The target is a bacterial transposase IS200-like domain-containing protein.

Target sequence: MAVRYKYFISNQTYFITFTILGWKYVFTEDKYCNLIYKWFDYMRNKYGNKIYGYVIMPNHAHFLIKLSEKSPVISRLIQNAKRFLAYQIVALLKEDNKTDLLKFFSDNACARTGAKHKIFEDRFDDLLIRSDKFFLQKLKYIHDNPCAKHWRLADNIVDYKYSSAANYERGEGYYKIDMPEY

Starting minibinder: MTILEELEKKADEIGKKSPSLKGFADYVLEEYKDEDSNISEEEIEFYRDLLDYIEFLYEEEQKEKQ

Predicted complex (target, then binder):
């Protein structure tokens, strides 16, 4: 029996939410969702961070991420991620001629920062996971999200492409994640 | 060379070499602005991280072409 059973989820595992400004639909197809997966690849490669779970909804995303010792602190990680993704999202919206969305994001740009578009809501969106019970509650929450009554994006949680549900339930999903160690 | 000058140079180079990253690189350059002496250390650190990120994306793209 492993003595470290109570350390299954370390102090550096976070539940993170990114919300698109005005709850606009942006993550509606592979090329937009793939921007998040490229950010996952960067964090894993650069810092050794672990991706324990995720869901990408059309207007927001949730992540369960363990930060390594090499990682920036959570606040800097999130700030950088949102800014990186914002640049890439704007570029794709321009390429796709999404003029109404671009105008909305431009009209809401923050003059203080000088950014020409604002993509994400300003919120404190990270929660430190302090127990295995809390981790499992959040994992279930994010996996159930696409099947919720107001979404109905899939009939079964494992059928929603942009989720780690299939990784946990079937051993394989659209994006390969890291499994928590017991 | 300052981190902002490095970022500008690298974004320009990558935008010319990579059709798929050109839009990202161009927007980075569009958001680039002449900074006065007031630029914070926090913003300098961001630009250093942004430079690293765009380089990472380009390197990953080159690996996918193998």
């Amino acid at each position: 029996m492993a003595v470290r059973y109570k350390y299954f989820i370390s102090n550096q595992t976070y539940f993170i939410t990114f919300t698109i400004l005005g709850w606009k639909y942006v993550f509606t197809e592979d090329k937009y969702c793939n921007l998040i997966y490229k950010w996952f690849d960067y964090m894993r490669n650069k810092y050794g961070n672990k991706i324990y779970g995720y869901v990408i909804m059309p207007n927001h995303a949730h992540f369960l991420i363990k930060l390594s010792e090499k990682s920036p602190v959570i606040s800097r990680l999130i700030q950088n991620a949102k800014r990186f993704l914002a640049y890439q999202i704007v570029a794709l919206l321009k390429e796709d001629n999404k003029t109404d969305l671009l105008k909305f994001f431009s009209d809401n740009a923050c003059a203080r920062t000088g950014a020409k578009h604002k993509i994400f809501e300003d919120r404190f969106d990270d929660l430190l996971i302090r127990s295995d019970k809390f981790f499992l509650q959040k994992l279930k929450y994010i996996h159930d999200n696409p099947c919720a009554k107001h979404w109905r994006l899939a009939d079964n949680i494992v059928d929603y492409k942009y989720s780690s549900a299939a990784n946990y339930e079937r051993g394989e999903g659209y994006y390969k994640i890291d499994m928590p160690e017991y | 060379m300052t981190i902002l000058e490095e970022l500008e140079k690298k974004a320009d180079e990558i935008g010319k070499k990579s059709p798929s990253l050109k839009g990202f690189a161009d927007y980075v350059l569009e958001e680039y602005k002449d900074e006065d002496s007031n630029i914070s250390e926090e913003e300098i650190e961001f630009y250093r991280d942004l430079l690293d990120y765009i380089e990472f994306l380009y390197e990953e793209e080159q690996k996918e072409k193998q």

All structures and outcomes here are computational predictions, not experimental measurements.

## Mutant 1

Incorporating Gly23Ser/Leu29Val/Glu31Val/Phe56Trp is predicted to reduce affinity sharply relative to the parent sequence, the best design so far. In the parent, binder Glu31 rests against target Tyr87 and Lys116 and hydrogen-bonds to the Lys116 backbone, while binder Phe56 lies on target Asp41, Tyr42 and Asn45. Gly23 only grazes the target, and Leu29 has no lasting contact. The mutant cannot be placed reliably, so no single substitution can be blamed. The parent is kept.

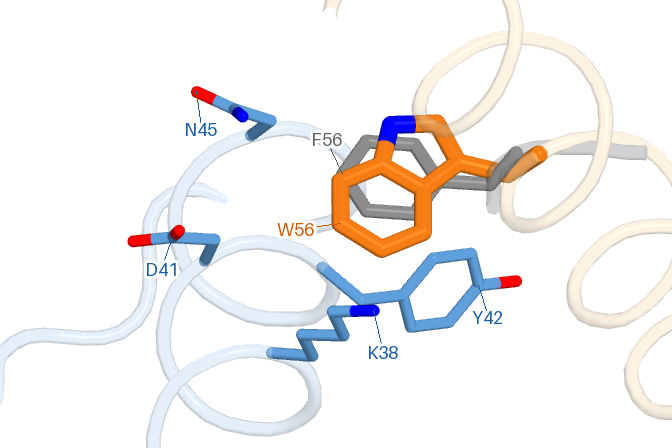
Phe56Trp near target Lys38, Asp41, Tyr42 and Asn45, with the old side chain gray, the new one orange and target residues blue. Dashes in these pictures mark polar contacts in a single prediction; the text goes by what most predictions agree on, which may be fewer bonds.

## Mutant 2

The complex bearing Tyr27Trp/Leu57Ser is likely far looser than that of the parent sequence. Binder Tyr27, in helix 2, nestles against target Tyr87, Val90 and His117 and hydrogen-bonds to the histidine; binder Leu57 leans on target Lys38. Tryptophan is bulkier and lacks the hydroxyl, while serine gives up leucine's nonpolar reach. Either could explain why no dependable pose emerges.

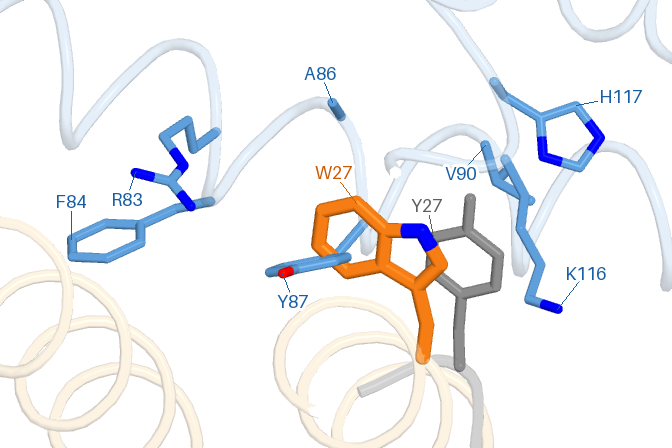
Tyr27Trp, overlaid on the parent's pose, near target Tyr87, Val90 and His117.

## Mutant 3

After Tyr27Glu/Glu31Val/Lys33Arg/Tyr53Gln, the binder shows a large predicted loss in affinity, and its placement becomes uncertain. Binder Tyr53, in helix 3, ordinarily meets an aromatic cluster of target Trp39, Tyr42 and Phe84. Replacing both tyrosines with flexible polar side chains plausibly strips packing from both contacting helices. Lys33 has no regular partner to lose.

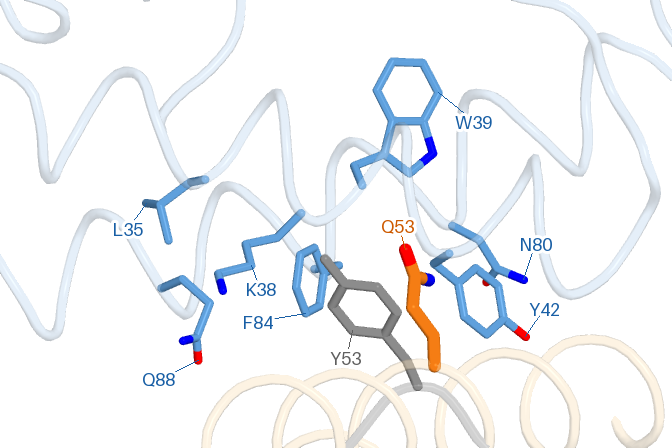
Tyr53Gln near target Trp39, Tyr42 and Phe84.

## Mutant 4

Following Lys16Glu/Lys22Arg/Glu31Val/Leu51Met, the binder is expected to bind less tightly. Binder Val31 still touches target Tyr87 and Lys116 but cannot make glutamate's hydrogen bond, and binder Asp52 stops packing against target Tyr42. The other substituted positions remain off the interface, and their share in the decline is unknown. The starting design remains the parent sequence.

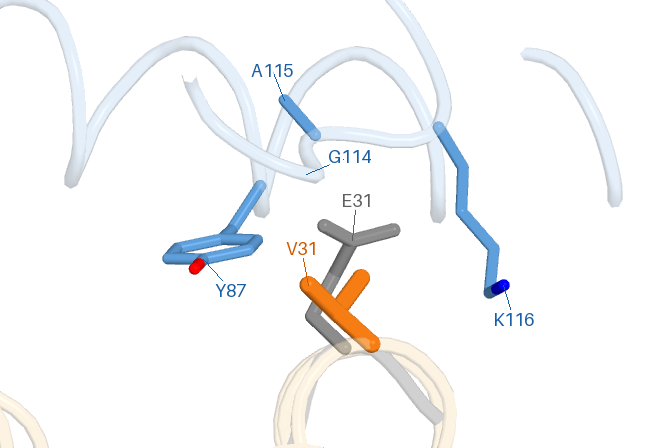
Glu31Val near target Tyr87 and Lys116.

## Mutant 5

Per the model, Glu31Val/Phe56Trp probably enhances recognition of the target. Binder Trp56 covers target Asp41, Tyr42 and Asn45 as phenylalanine did, and adds a hydrogen bond to Asn45, which its indole NH makes possible. Binder Val31 keeps the contact with target Tyr87 and lets go of Lys116, while binder Tyr27 gains a hydrogen bond to the target His117 backbone.

This mutant becomes the parent sequence. Mutant 1 carries the same pair, so its large deficit traces to adding Gly23Ser, Leu29Val or both.

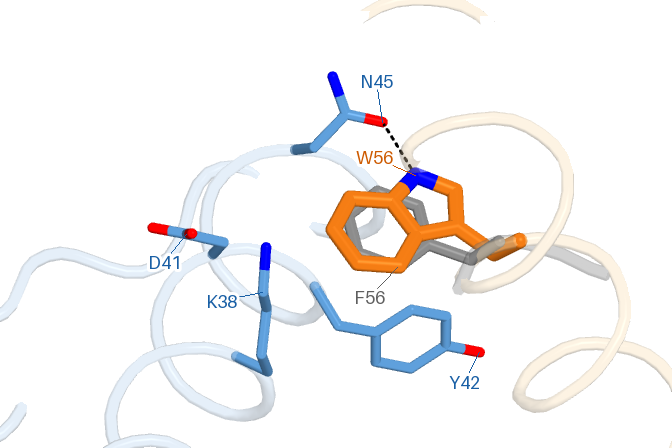
Phe56Trp near target Asp41, Tyr42 and Asn45.

## Mutant 6

If Phe24Thr/Glu30Ala/Glu35Lys/Glu45Trp is applied, predicted binding falls steeply, with no convincing arrangement of the complex. In the parent, binder Phe24 sits against target Tyr87 and Gln88, and binder Glu30 and Glu45 form salt bridges with target Lys94 and Arg76, respectively. Losing a ring and these charge pairs is a likely cause. Glu35, in a loop, has no consistent contact.

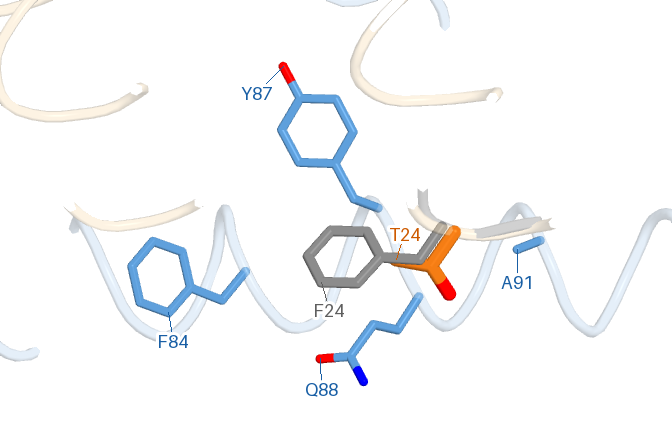
Phe24Thr near target Phe84, Tyr87 and Gln88.

## Mutant 7

Incorporating Tyr27Met/Asp34Trp/Glu35Asn/Tyr53Ile is expected to reduce affinity greatly, and the binding mode is left unresolved. Methionine and isoleucine are hydrophobic but offer neither tyrosine's flat face nor its hydroxyl, suggesting that nonpolar character alone may not suffice. However, the mutant also removes the salt bridge between binder Asp34 and target Lys116, so the causes are entangled.

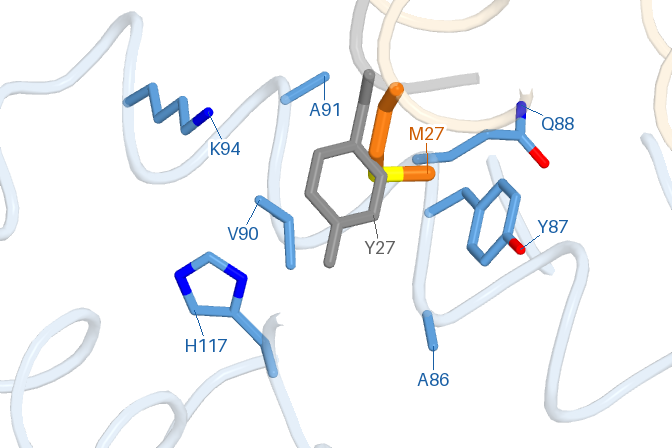
Tyr27Met, overlaid on the parent's pose, near target Tyr87, Val90 and His117.

## Mutant 8

The complex bearing Phe24Asp/Val28Ala/Asp52Gln is likely much looser than the parent's, and has no trustworthy geometry. Binder Phe24 and Val28 both support target Tyr87; aspartate would put a charge against that ring, and alanine would shorten the neighboring contact. Binder Asp52 hydrogen-bonds to target Tyr42 and pairs with Lys46, a salt bridge that neutral glutamine cannot preserve.

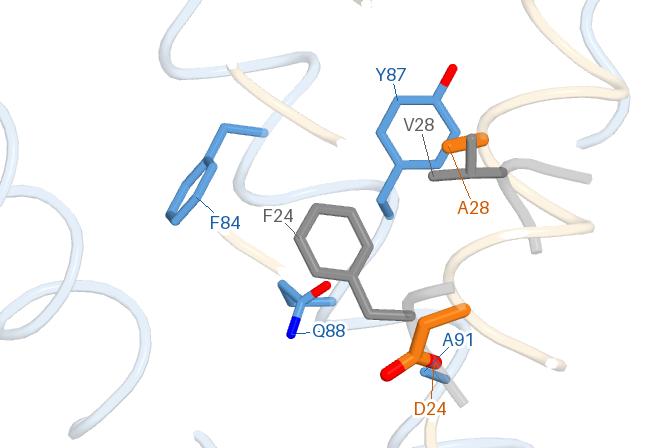
Phe24Asp and Val28Ala near target Phe84, Tyr87 and Gln88.

## Mutant 9

After Tyr27Gln/Asp52Asn/Tyr53Leu/Glu64Gln, the binder shows a severe computed loss in affinity and no settled pose. Both interface tyrosines again lose their rings. The amides at binder positions 52 and 64 keep the shapes of the original acids but lack the charge that pairs with target Lys46 and Lys38, respectively. Packing and electrostatics probably suffer together.

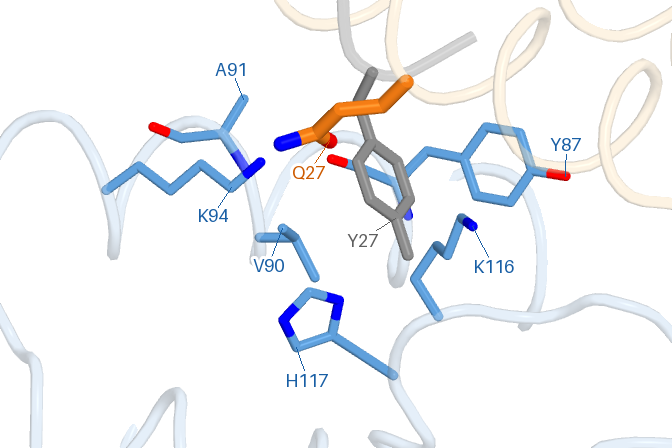
Tyr27Gln, overlaid on the parent's pose, near target Tyr87, Val90 and His117.

## Mutant 10

Following Val31Ile/Trp56Phe, the binder is predicted to bind far less tightly. Isoleucine adds a carbon where binder Val31 meets target Tyr87, and phenylalanine cannot supply the hydrogen bond from binder Trp56 to target Asn45. The mutant has no reliable pose, which these modest changes do not readily explain, since the starting design accommodates Phe56.

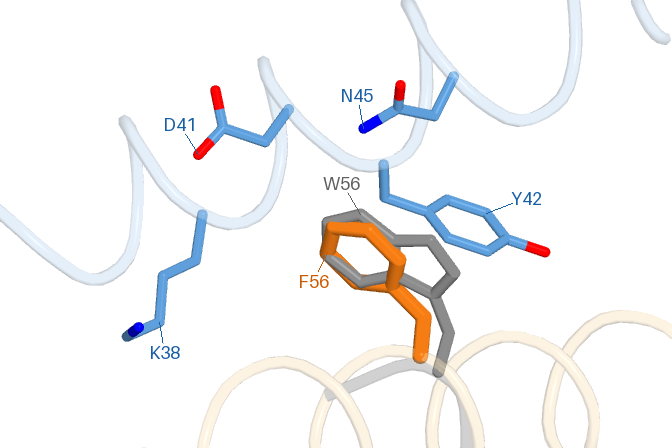
Trp56Phe near target Asp41, Tyr42 and Asn45.

## Mutant 11

Per the model, Gly23Ser/Tyr27Leu probably impairs recognition. Binder Leu27 fits against target Tyr87, Val90 and Ala91 but loses tyrosine's contacts with Lys116 and His117, hydrogen bonds included. Binder Ser23 packs against target Ala91 and hydrogen-bonds to Glu95. Elsewhere, binder Val28 and Leu50 leave target Tyr87, and binder Glu30 switches its salt bridge from target Lys94 to Lys116. Leucine seems to reproduce only the nonpolar part of tyrosine's role, though serine may also contribute to the loss.

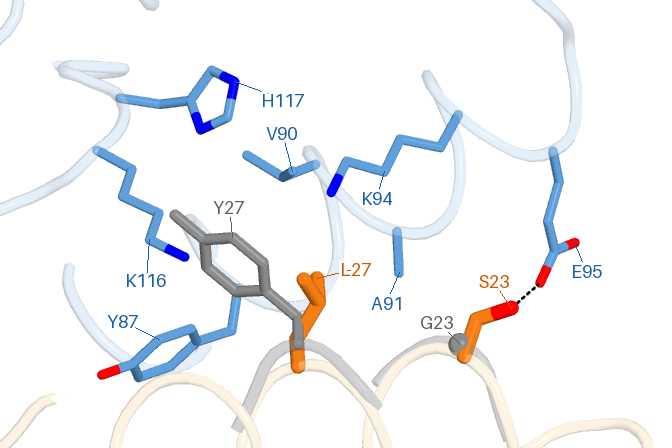
Tyr27Leu and Gly23Ser near target Tyr87, Val90, Ala91, Glu95 and His117.

## Mutant 12

If Asp34Ser/Asp36Asn/Tyr47His/Asp52Glu is applied, predicted binding goes up. Binder Glu52 retains the salt bridge to target Lys46 and now packs against that lysine, although the hydrogen bond to target Tyr42 disappears. Binder Ser34 gives up the salt bridge to target Lys116, merely brushing it and Gly114. Asn36 and His47 stay clear of the target. The longer acid may suit Lys46 better, but its effect is not isolated. All four substitutions enter the parent sequence.

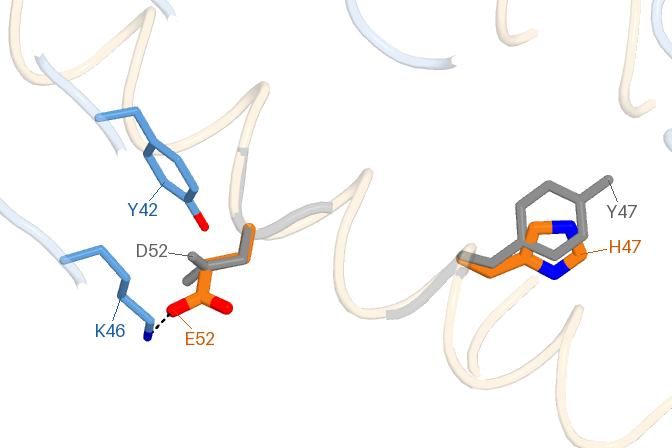
Asp52Glu and Tyr47His, with target Tyr42 and Lys46.

## Mutant 13

Incorporating Lys9Ala/Gly23Ser is predicted to reduce affinity. Binder position 9, in helix 1, is away from the target. Binder Ser23 again meets target Ala91 and hydrogen-bonds to Glu95, and binder Tyr32 and Phe46 gain contact with target Tyr87. Binder Tyr27, however, picks up target Lys94 while losing its hydrogen bond to the His117 backbone. A side chain at position 23 may nudge helix 2 out of its preferred seat.

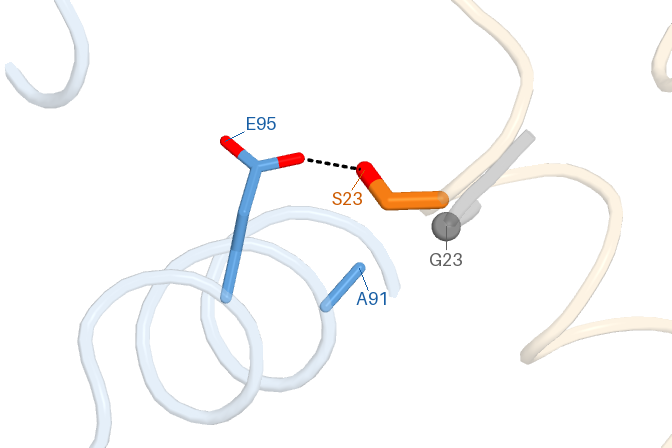
Gly23Ser near target Ala91 and Glu95.

## Mutant 14

The complex bearing Ile3Glu/Trp56Phe/Tyr58Phe is likely looser than the parent's. Binder Phe56 lies on target Asp41, Tyr42 and Asn45 without tryptophan's hydrogen bond, and binder Tyr27 also loses its bond to the target His117 backbone. Positions 3 and 58 make no sustained contact. Together with mutants 5 and 10, this suggests a preference for tryptophan at position 56, although it is never tested alone.

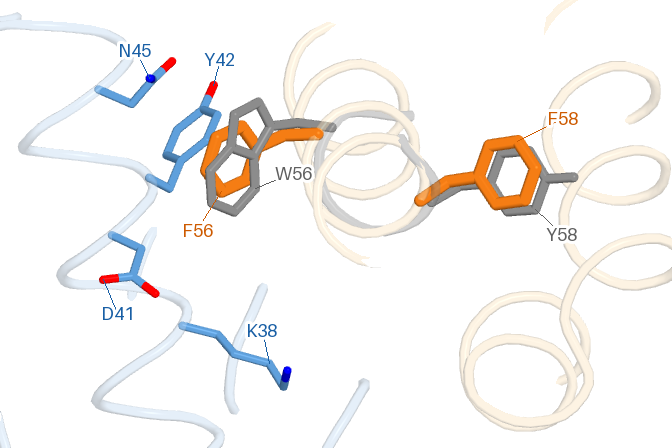
Trp56Phe and Tyr58Phe, with target Asp41, Tyr42 and Asn45.

## Mutant 15

After Tyr27Gln/Glu43Asp/Leu50Phe/Tyr53Phe, the binder shows a large predicted loss in affinity and cannot be positioned with confidence. Gln27 forfeits the ring beside target Tyr87. In binder helix 3, Asp43 shortens the acid that reaches target Arg83, Phe50 adds bulk where leucine fits against target Phe84 and Tyr87, and Phe53 drops a hydroxyl. The result says little about any one of these subtler changes.

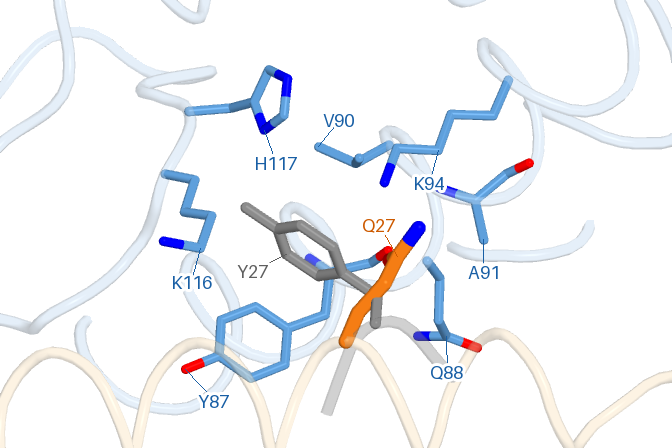
Tyr27Gln, overlaid on the parent's pose, near target Tyr87, Lys116 and His117.

## Mutant 16

Following Glu43Phe/Glu45Met/Phe46Tyr/Glu52Ala, the binder is expected to bind much less tightly, with no credible pose. It loses the acids that pair with target Arg83 and Lys46, plus one near Arg76. Tyr46 also introduces a hydroxyl where binder Phe46 rests on target Asn80, Arg83 and Phe84. Lost charge complementarity along helix 3 is a reasonable, if unproven, explanation.

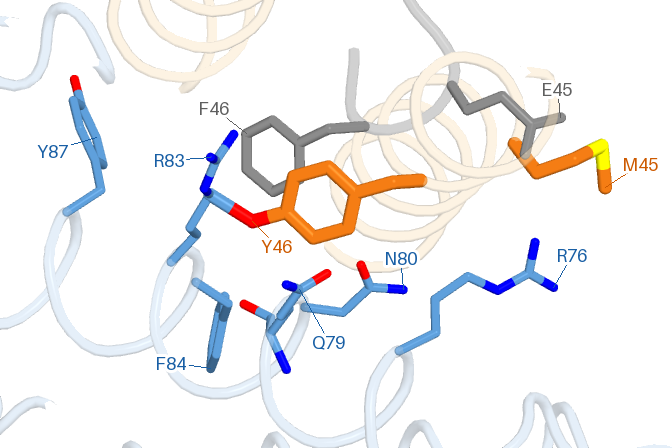
Phe46Tyr and Glu45Met near target Arg76, Asn80, Arg83 and Phe84.

## Mutant 17

Per the model, Glu8Ile/Lys9Ala/Asp26Asn probably enhances recognition. None of these binder positions holds a contact with the target, before or after. Elsewhere, binder Tyr32 and Phe46 come against target Tyr87, and binder Tyr53 regains target Trp39, while binder Val28 and Glu30 stop packing on target Tyr87 and Lys116, respectively. The benefit may be indirect, through how the binder's helices settle; the contacts do not establish its cause. This mutant becomes the parent sequence.

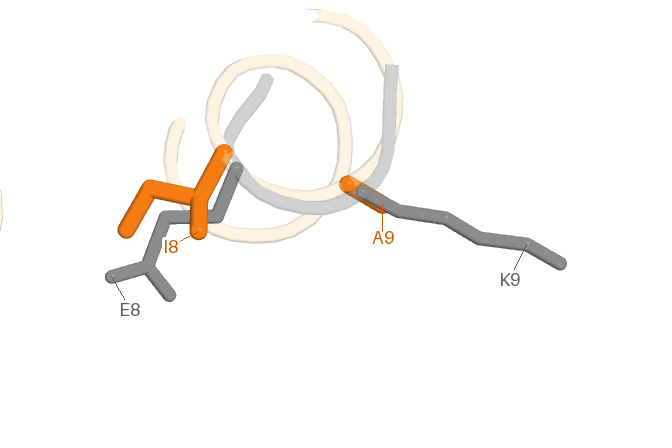
Glu8Ile and Lys9Ala, with no target residue close enough to be drawn.

## Mutant 18

If Gly23Ser/Ala25Met/Leu51Met/Glu55Lys is applied, predicted binding goes down. Binder Ser23 only skims target Ala91 and Glu95, and the other new side chains do not engage the target. Binder Val28 and Val31 gain contact with target Tyr87, but binder Tyr32 loses its hydrogen bond to that residue, and binder Tyr27 loses those to the target Lys116 and His117 backbones. As in mutant 13, Ser23 accompanies a disturbed Tyr27.

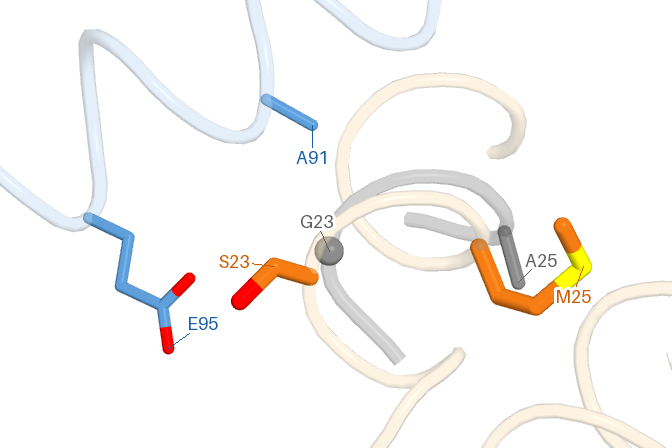
Gly23Ser and Ala25Met, with target Ala91 and Glu95.

## What the predictions favor

The best design overall is mutant 17, predicted to bind far better than the starting design, with a confidently modelled interface. It carries Glu8Ile/Lys9Ala/Asp26Asn/Glu31Val/Asp34Ser/Asp36Asn/Tyr47His/Asp52Glu/Phe56Trp.

Final sequence: MTILEELIAKADEIGKKSPSLKGFANYVLEVYKSENSNISEEEIEFHRDLLEYIEWLYEEEQKEKQ

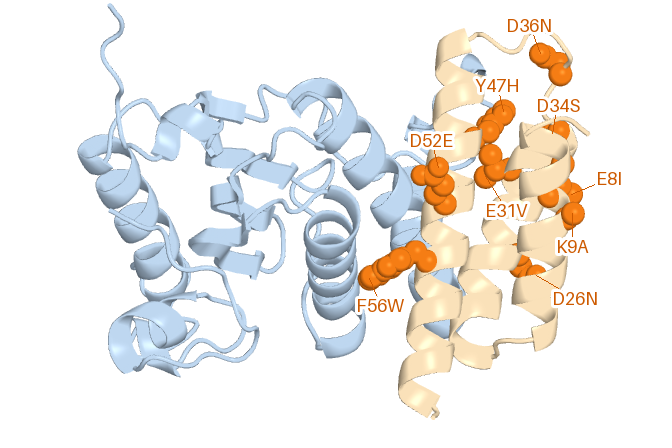
The final complex, with the target pale blue, the binder pale orange and side chains that differ from the start as orange spheres.

The predictions favor an aromatic and nonpolar face across binder helices 2 and 3. Binder Phe24, Tyr27, Tyr32, Phe46 and Leu50 surround target Tyr87, while binder Tyr53 meets target Trp39, Tyr42 and Phe84, and binder Leu57 rests on target Lys38. Rings that also hydrogen-bond appear especially suitable: tyrosine at 27 for target Lys116 and His117, and tryptophan at 56 for target Asn45.

Around this core, the predictions favor acids facing the target's basic residues. Binder Glu30 pairs with target Lys94, Glu43 with Arg83, Glu45 and Asp49 with Arg76, Glu52 with Lys46, and Glu64 with Lys38. The acids at binder positions 31 and 34 appear dispensable.

Every mutant that replaces binder Phe24, Tyr27 or Tyr53, neutralizes position 52, or puts serine in place of Gly23 ranks below its parent. These substitutions always come with others, so their individual costs are inferred, but the predictions favor avoiding them.